# Changing a minibinder against an Anaerolineales replication protein

The starting design was an 89-residue helical minibinder that sat against a replication protein from an Anaerolineales bacterium, mainly through its first two helices. All structures and outcomes here come from a model's predictions, not from experiments.

Target sequence (possibly one domain of the protein): MTRNDTSHNLSARQRRFVAAMLMAATIEEAATLAGIARVTAHRYLRDPAVKLALSDAFDEAMAQTTRQVVAAMTDALQTLKDVHGDGEKPVGVRVTAARAILEAGPRLREAIDIAERVTELERRLQEG

Starting binder: MLSLAELAEQLFKFFLIRNYLNPDRGPPPEFFAAFLAVILAAAGFSPEAVERVRELIERIDFPPVDDGRTDPAEALREFRRILEEDRRR

Here is the predicted structure of the unmutated complex.
């Protein structure tokens, strides 16, 4: 069974619940969003097919969010580089940008290193 | 486009629910705490707020859901409270 086939094996109600869980903060909220009783939501959480579909969905959501973090930090750093390199900016603004670059650069590298380790760990856990 | 703070919250929520559903799958809590610390510092949160988030993650008990030890909704509210309090400083 491929990752795409996991959600295909679920009922429409089960698929709505999986989607609701990605949006909700609690199981109760997810049940409300999916239009099911709380007891039904807890029964779904014990269902191996639903658990697998949820695990896959949350793994993908975490990977996507991680990519967005790196992209956001990269964009912010580029803005600082543009200000620092702009000779038409006041020197005080350029110095502030230079100091921010020196602080942000190591943080971005650390975030990239961590994100790569998270991705590799998740890949190995799924290769079973 | 989400801010770094909003992305950190999404990661925290996904981590909570993911570990709630399957405590043995996903990154170790200490590794995840290190990742969030980098993001929150980059978002401009104070070292105190970052440390409070680290402590929150370490307090989360990741037993199966039916054990009732950690309420994911309460953990998410506490995360939001830590960040909100830091912004008002």
């Amino acid at each position: 069974m491929t990752r795409n086939d996991t959600s295909h094996n679920l009922s429409a109600r089960q698929r709505r619940f999986v989607a609701a869980m990605l949006m909700a903060a609690t199981i109760e909220e997810a049940a409300t969003l999916a239009g099911i009783a709380r007891v039904t939501a807890h029964r779904y959480l014990r269902d191996p097919a639903v658990k697998l579909a949820l695990s896959d969905a949350f793994d993908e959501a975490m990977a996507q969010t991680t990519r967005q973090v790196v992209a956001a930090m990269t964009d912010a750093l580029q803005t600082l580089k543009d200000v620092h390199g702009d000779g038409e900016k006041p020197v005080g603004v350029r110095v502030t940008a230079a100091r921010a670059i020196l602080e942000a650069g190591p943080r971005l590298r650390e975030a990239i290193d961590i994100a790569e380790r998270v991705t590799e760990l998740e890949r190995r856990l799924q290769e079973g | 486009m989400l801010s770094l703070a909003e992305l950190a919250e999404q990661l925290f929520k996904f981590f909570l629910i993911r570990n709630y559903l399957n405590p043995d799958r996903g990154p170790p809590p200490e590794f995840f705490a290190a990742f969030l610390a980098v993001i929150l510092a980059a978002a401009g949160f104070s070292p105190e707020a970052v440390e409070r988030v680290r402590e929150l993650i370490e307090r989360i008990d990741f037993p199966p859901v039916d054990d009732g030890r950690t309420d994911p909704a309460e953990a998410l509210r506490e995360f939001r409270r830590i960040l909100e309090e830091d912004r008002r400083r």

On binder helix 1, L4, L7 and L11 lay along target T65, Q68, V69 and M73, while F14, I17 and R18 gathered around target F58. Binder R18 and the loop residue R25 formed salt bridges with target D59. On helix 2, F31, F35 and V38 covered the target helix running from R107 to V118, and I39 met target V69.

Each step changed the incumbent, meaning the best design so far, and was compared with it.

## Step 1: R25P/V38A

The predicted verdict on R25P/V38A was reduced binding. Binder R25 had bridged to target D56 and D59, which proline cannot do. Binder V38 had packed against target R107, E110 and A111, whereas the shorter alanine only grazed target M73. Either loss could have mattered, and the starting design stayed.

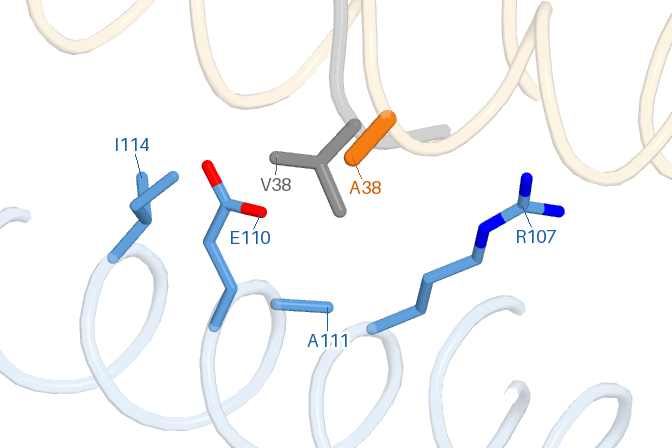
V38A beside target R107, E110, A111 and I114, with the old side chain gray, the new one orange and the target blue. The close-ups each come from a single predicted structure, whose polar contacts are dashed; the discussion ignores those that don't recur across predictions.

## Step 2: K13A/L21M

In silico, K13A/L21M lowered affinity for the target. Alanine gave up binder K13's hydrogen bond to the backbone of target L22. Methionine kept the leucine's contacts with target L45 and L54 and added K51. That made the lysine's loss the more obvious suspect, though the changes were not separated. Both were dropped.

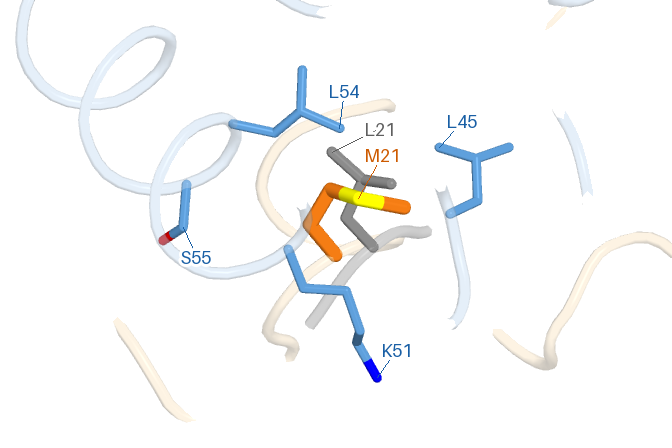
L21M with target L45, K51, L54 and S55.

## Step 3: L21Y

As for L21Y, the binder was predicted to bind about as well as before. Tyrosine still packed on target L45 but lost L54. The site apparently had room for a ring without rewarding one, so leucine stayed.

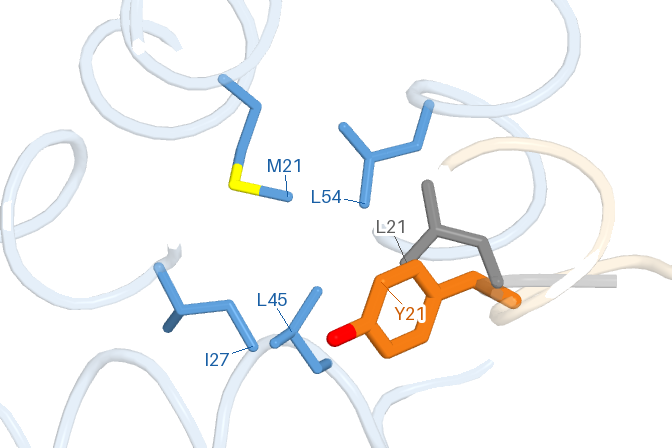
L21Y among target M21, I27, L45 and L54.

## Step 4: L4T

Per the model, binding moved downward after L4T. Binder L4 had packed on target M73, while threonine merely brushed target A72. A shorter, more polar side chain probably could not cover the methionine, and the change was discarded.

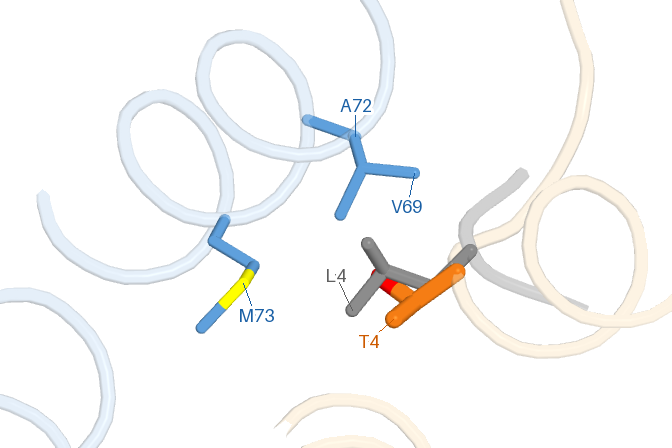
L4T near target V69, A72 and M73.

## Step 5: F14L/F31L

For F14L/F31L, the computed verdict was improved binding. Each leucine kept its phenylalanine's partners: target F58, A61 and M62 for position 14, and target I114, R117 and V118 for position 31.

Elsewhere, binder Q10 gained a hydrogen bond to target T65 and binder K13 one to the backbone of target M23, while some contacts went, including binder R25's salt bridge to target D56. Smaller side chains may have let the helices settle better, but neither change could be credited alone. This became the incumbent.

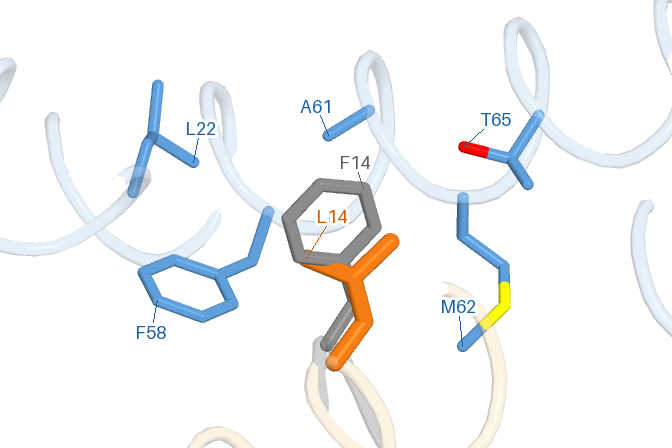
F14L with target L22, F58, A61, M62 and T65.

## Step 6: F35W/A41S

In silico, F35W/A41S lowered affinity sharply, and the model could no longer place the binder with confidence. Binder F35 had sat between two target helices, against T66, A111, I114 and A115, whereas binder A41 had hardly reached target R107. Tryptophan may have been too bulky, though there were no reliable new contacts to check that against. The pair was rejected.

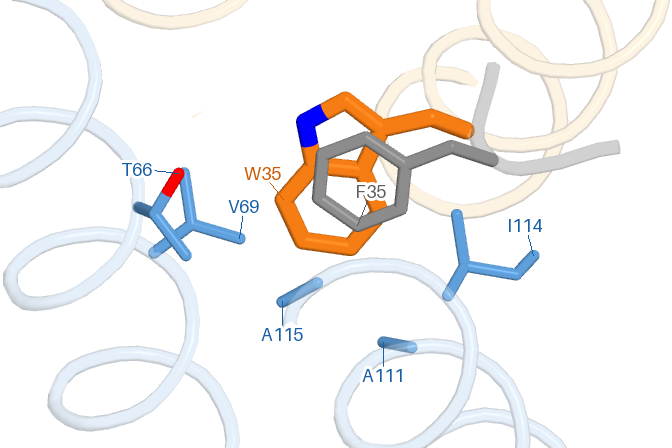
F35W amid target T66, V69, A111, I114 and A115.

## Step 7: L31E/A42N

With L31E/A42N, the binder ended up binding worse in the prediction. Glutamate lost the leucine's packing on target I114 and V118 and only skimmed R117, forming no salt bridge with it. Binder N42 packed more fully on target M73 and R107 than alanine had. A charge on a largely hydrophobic patch plausibly outweighed that gain, and the incumbent stood.

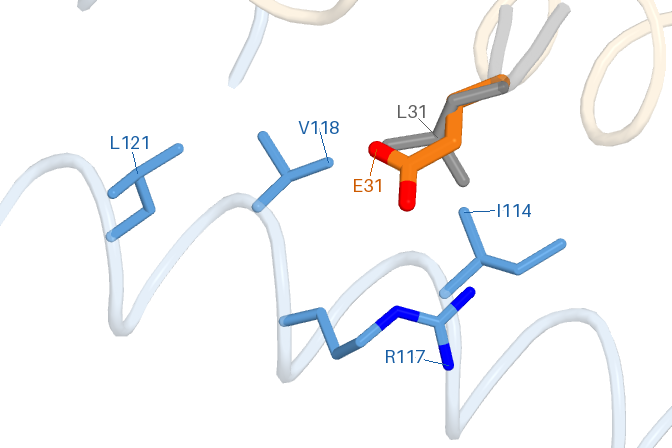
L31E facing target I114, R117, V118 and L121.

## Step 8: F15M/R25T

Modelled binding moved neither up nor down after F15M/R25T. Binder F15 had been in marginal contact with target M62, and binder R25 had hydrogen-bonded to target S55. Neither replacement held a steady contact, suggesting that these positions contributed little in this incumbent. The pair was not kept.

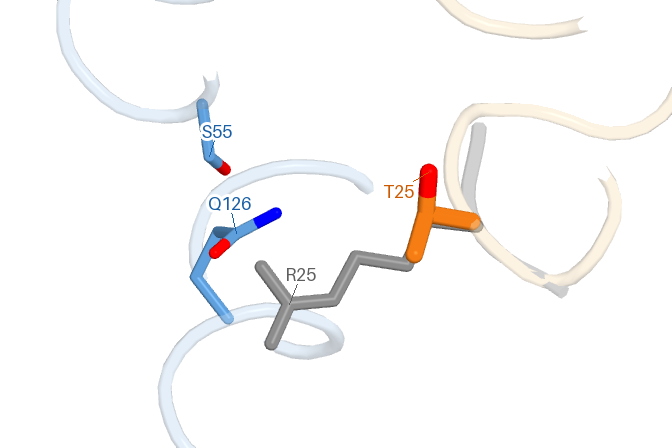
R25T near target S55 and Q126.

## Step 9: R18H/I39L

The predicted verdict on R18H/I39L was greatly reduced binding, with no trustworthy placement of the binder. Binder R18 had packed on target F58 and bridged to D59 and E122, while binder I39 had packed on target V69. Histidine is shorter than arginine and mostly neutral, and leucine branches differently from isoleucine. This step could not tell which mattered, and both were dropped.

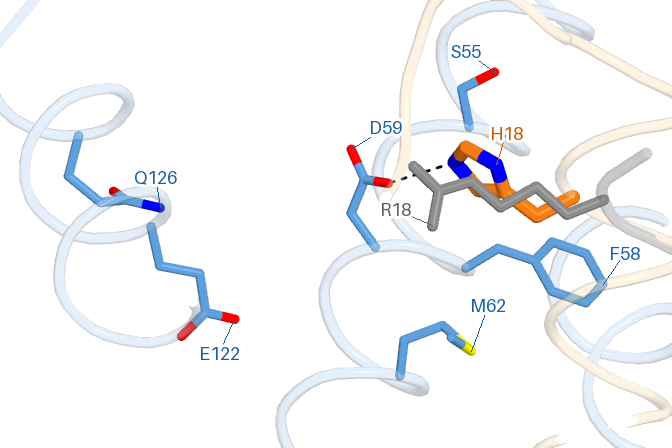
R18H with target S55, F58, D59, M62, E122 and Q126.

## Step 10: K13V/P27F

K13V/P27F was computed to lower affinity by a wide margin. Valine could not make binder K13's hydrogen bond to the backbone of target M23. In the binder's loop, position 27 switched from target E122 to V118, and binder L31 lost its own contact with V118. The ring may have displaced that leucine, and removing proline may have loosened the loop. Neither change was kept.

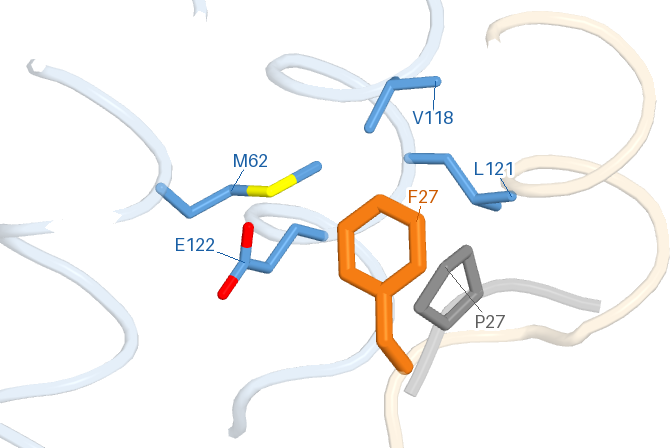
P27F beside target M62, V118, L121 and E122.

## Step 11: F35Y/L76V

As for F35Y/L76V, the modelled binder ended up binding far worse. Tyrosine hydrogen-bonded to target T66 but lost the packing on T66 and A111, and binder K13's bond to target M23 also went. Binder position 76 only grazed target A25 before and after. A hydroxyl intruding into a snug pocket seemed the likelier cause, though it was not isolated. The incumbent remained.

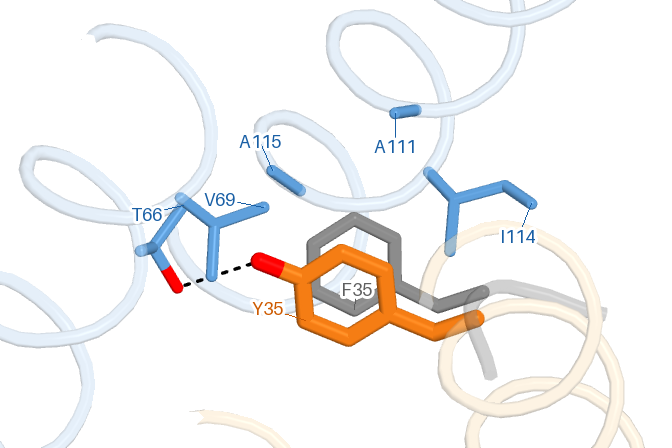
F35Y amid target T66, V69, A111, I114 and A115.

## Step 12: R18L

Per the model, R18L moved binding upward. Leucine gave up the arginine's salt bridges to target D59 and E122, kept target F58 and added S55. Binder L21 regained target L54, binder R25 regained its bridge to target D56, and binder A73 reached target T26, although the hydrogen bonds from binder K13 and R25 were lost.

Exposed salt bridges often earn little because water competes for both charges, so compact hydrophobic packing beside target F58 was plausibly worth more. R18L was carried forward.

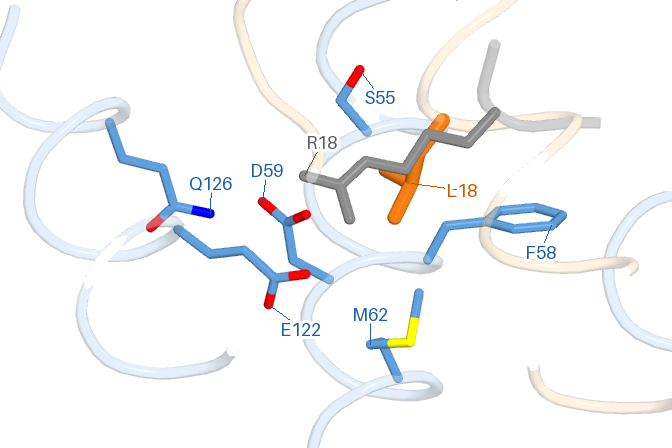
R18L with target S55, F58, D59, M62, E122 and Q126.

## Step 13: L14I/F15H

The model's verdict on L14I/F15H was improved binding. Isoleucine packed on the same target F58, A61 and M62, and histidine touched target M62 as lightly as phenylalanine had, so the local contacts did not explain the result.

The gains lay farther away: binder Y20 packed on target L45, binder V65 packed on target R46, and binder D66 hydrogen-bonded to target H42. A small shift in seating may have brought these into reach. The pair joined the incumbent.

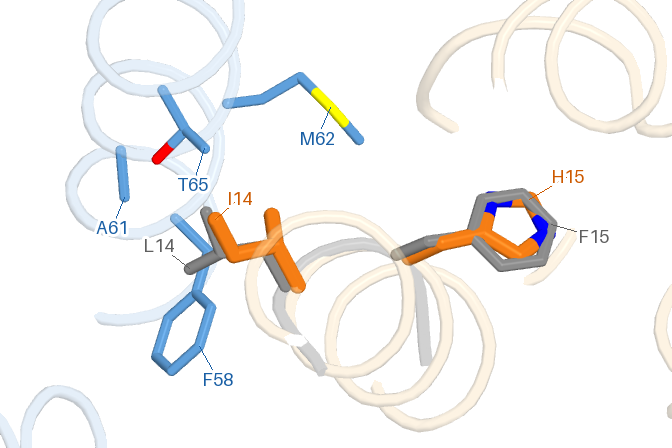
L14I and F15H near target F58, A61, M62 and T65.

## Step 14: A41R

In silico, A41R left affinity essentially unaltered. Alanine had only brushed target R107. With arginine, the binder's backbone hydrogen-bonded to that residue, but two positive charges now sat close together. The effects may have cancelled, and alanine stayed.

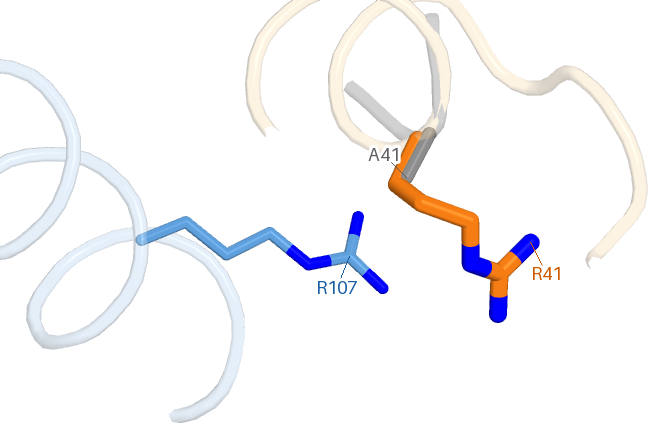
A41R next to target R107.

## Step 15: I39F

After I39F, the binder was expected to bind far worse, and no convincing complex emerged. Binder I39 had packed on target V69, and a rigid ring probably did not fit there. Since the step containing I39L had also collapsed, the site seemed to select for shape as well as hydrophobicity. Isoleucine was retained.

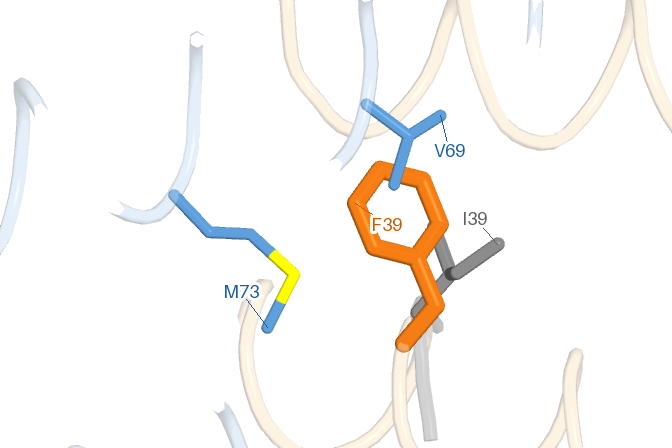
I39F against target V69 and M73.

## Step 16: Q10E/L31F

Predicted binding moved downward after Q10E/L31F. Binder E10 packed on target T65, which glutamine had only skimmed in this incumbent. Restoring phenylalanine at binder position 31 kept target I114 and R117 but lost V118. That fitted a preference for leucine, although the added charge could also have contributed. The pair was dropped.

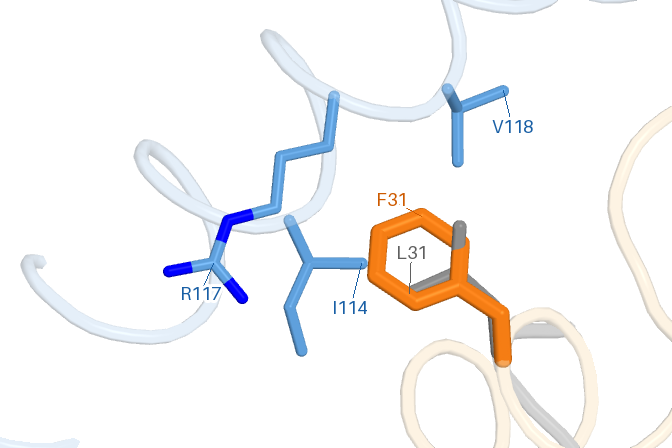
L31F facing target I114, R117 and V118.

## Step 17: L7E/D66T

The computed verdict on L7E/D66T was much weaker binding. Glutamate at binder position 7 traded target Q68 for T65 and put a charge against hydrophobic V69. Binder D66 had hydrogen-bonded to target H42, packed on L45 and formed a salt bridge with R46, whereas threonine made no lasting contact. Binder V65 and P72 also lost their hold on target R46 and I27. Both changes were plausible culprits, and neither was kept.

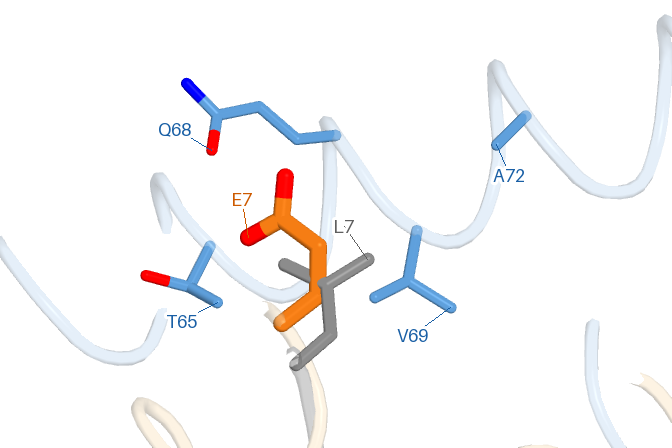
L7E beside target T65, Q68, V69 and A72.

## Step 18: V38M/A73R

In silico, V38M/A73R lowered affinity. Methionine kept target E110 and A111 but lost R107. Arginine kept the alanine's contact with target T26, added packing on A24 and A25, and hydrogen-bonded to the backbone of target M21 and A24.

Meanwhile, binder F32 lost target M62, binder V65 lost target R46, and binder D66 lost its hydrogen bond to target H42. The longer side chains may have nudged the binder out of position, so that the new bonds came at a net cost. The incumbent stayed.

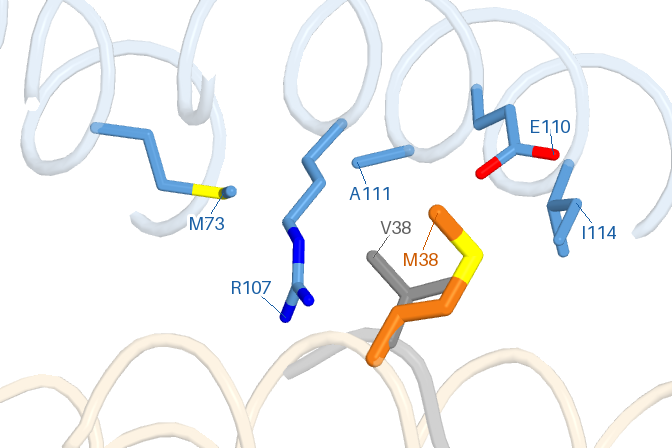
V38M with target M73, R107, E110, A111 and I114.

## The overall best design

The best design came from step 13 and differed from the start by F14I/F15H/R18L/F31L. Its predicted binding was far better than the starting design's, and its interface was modelled with confidence.

Final binder: MLSLAELAEQLFKIHLILNYLNPDRGPPPELFAAFLAVILAAAGFSPEAVERVRELIERIDFPPVDDGRTDPAEALREFRRILEEDRRR

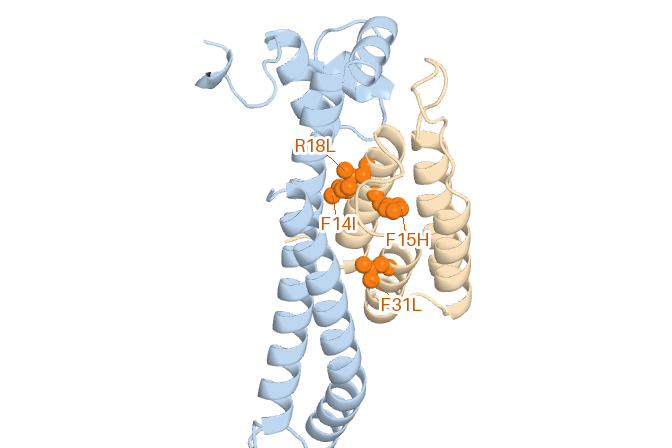
The whole final complex, with the target pale blue, the binder pale orange and the side chains that differ from the start as orange spheres.

## What this target wants from a binder

The predictions favored hydrophobic side chains of well-matched size. On binder helix 1, that meant I14 and L18 around target F58, with L4 on target M73 and L7 on target V69. On helix 2, it meant L31 across target I114, R117 and V118, F35 between target T66 and A111/I114/A115, V38 against target R107, E110 and A111, and I39 on target V69. The cleanest evidence concerned positions 4, 18 and 39, each of which was changed alone.

Around that core, the favored design used binder K13 to hydrogen-bond to the target backbone at M21, L22 and A24, and the acidic D66 to engage target H42 and R46. Binder positions 15, 21, 25 and 41 looked more forgiving, each accepting at least one replacement with no predicted loss.

The predictions argued against larger rings at binder positions 35 and 39, acids at 7 and 31, a short polar residue at 4, and replacing K13, V38 or D66, though most of those warnings came from paired changes. Extra hydrogen bonds and salt bridges were no guarantee of better predicted binding, particularly when they came at the expense of close packing.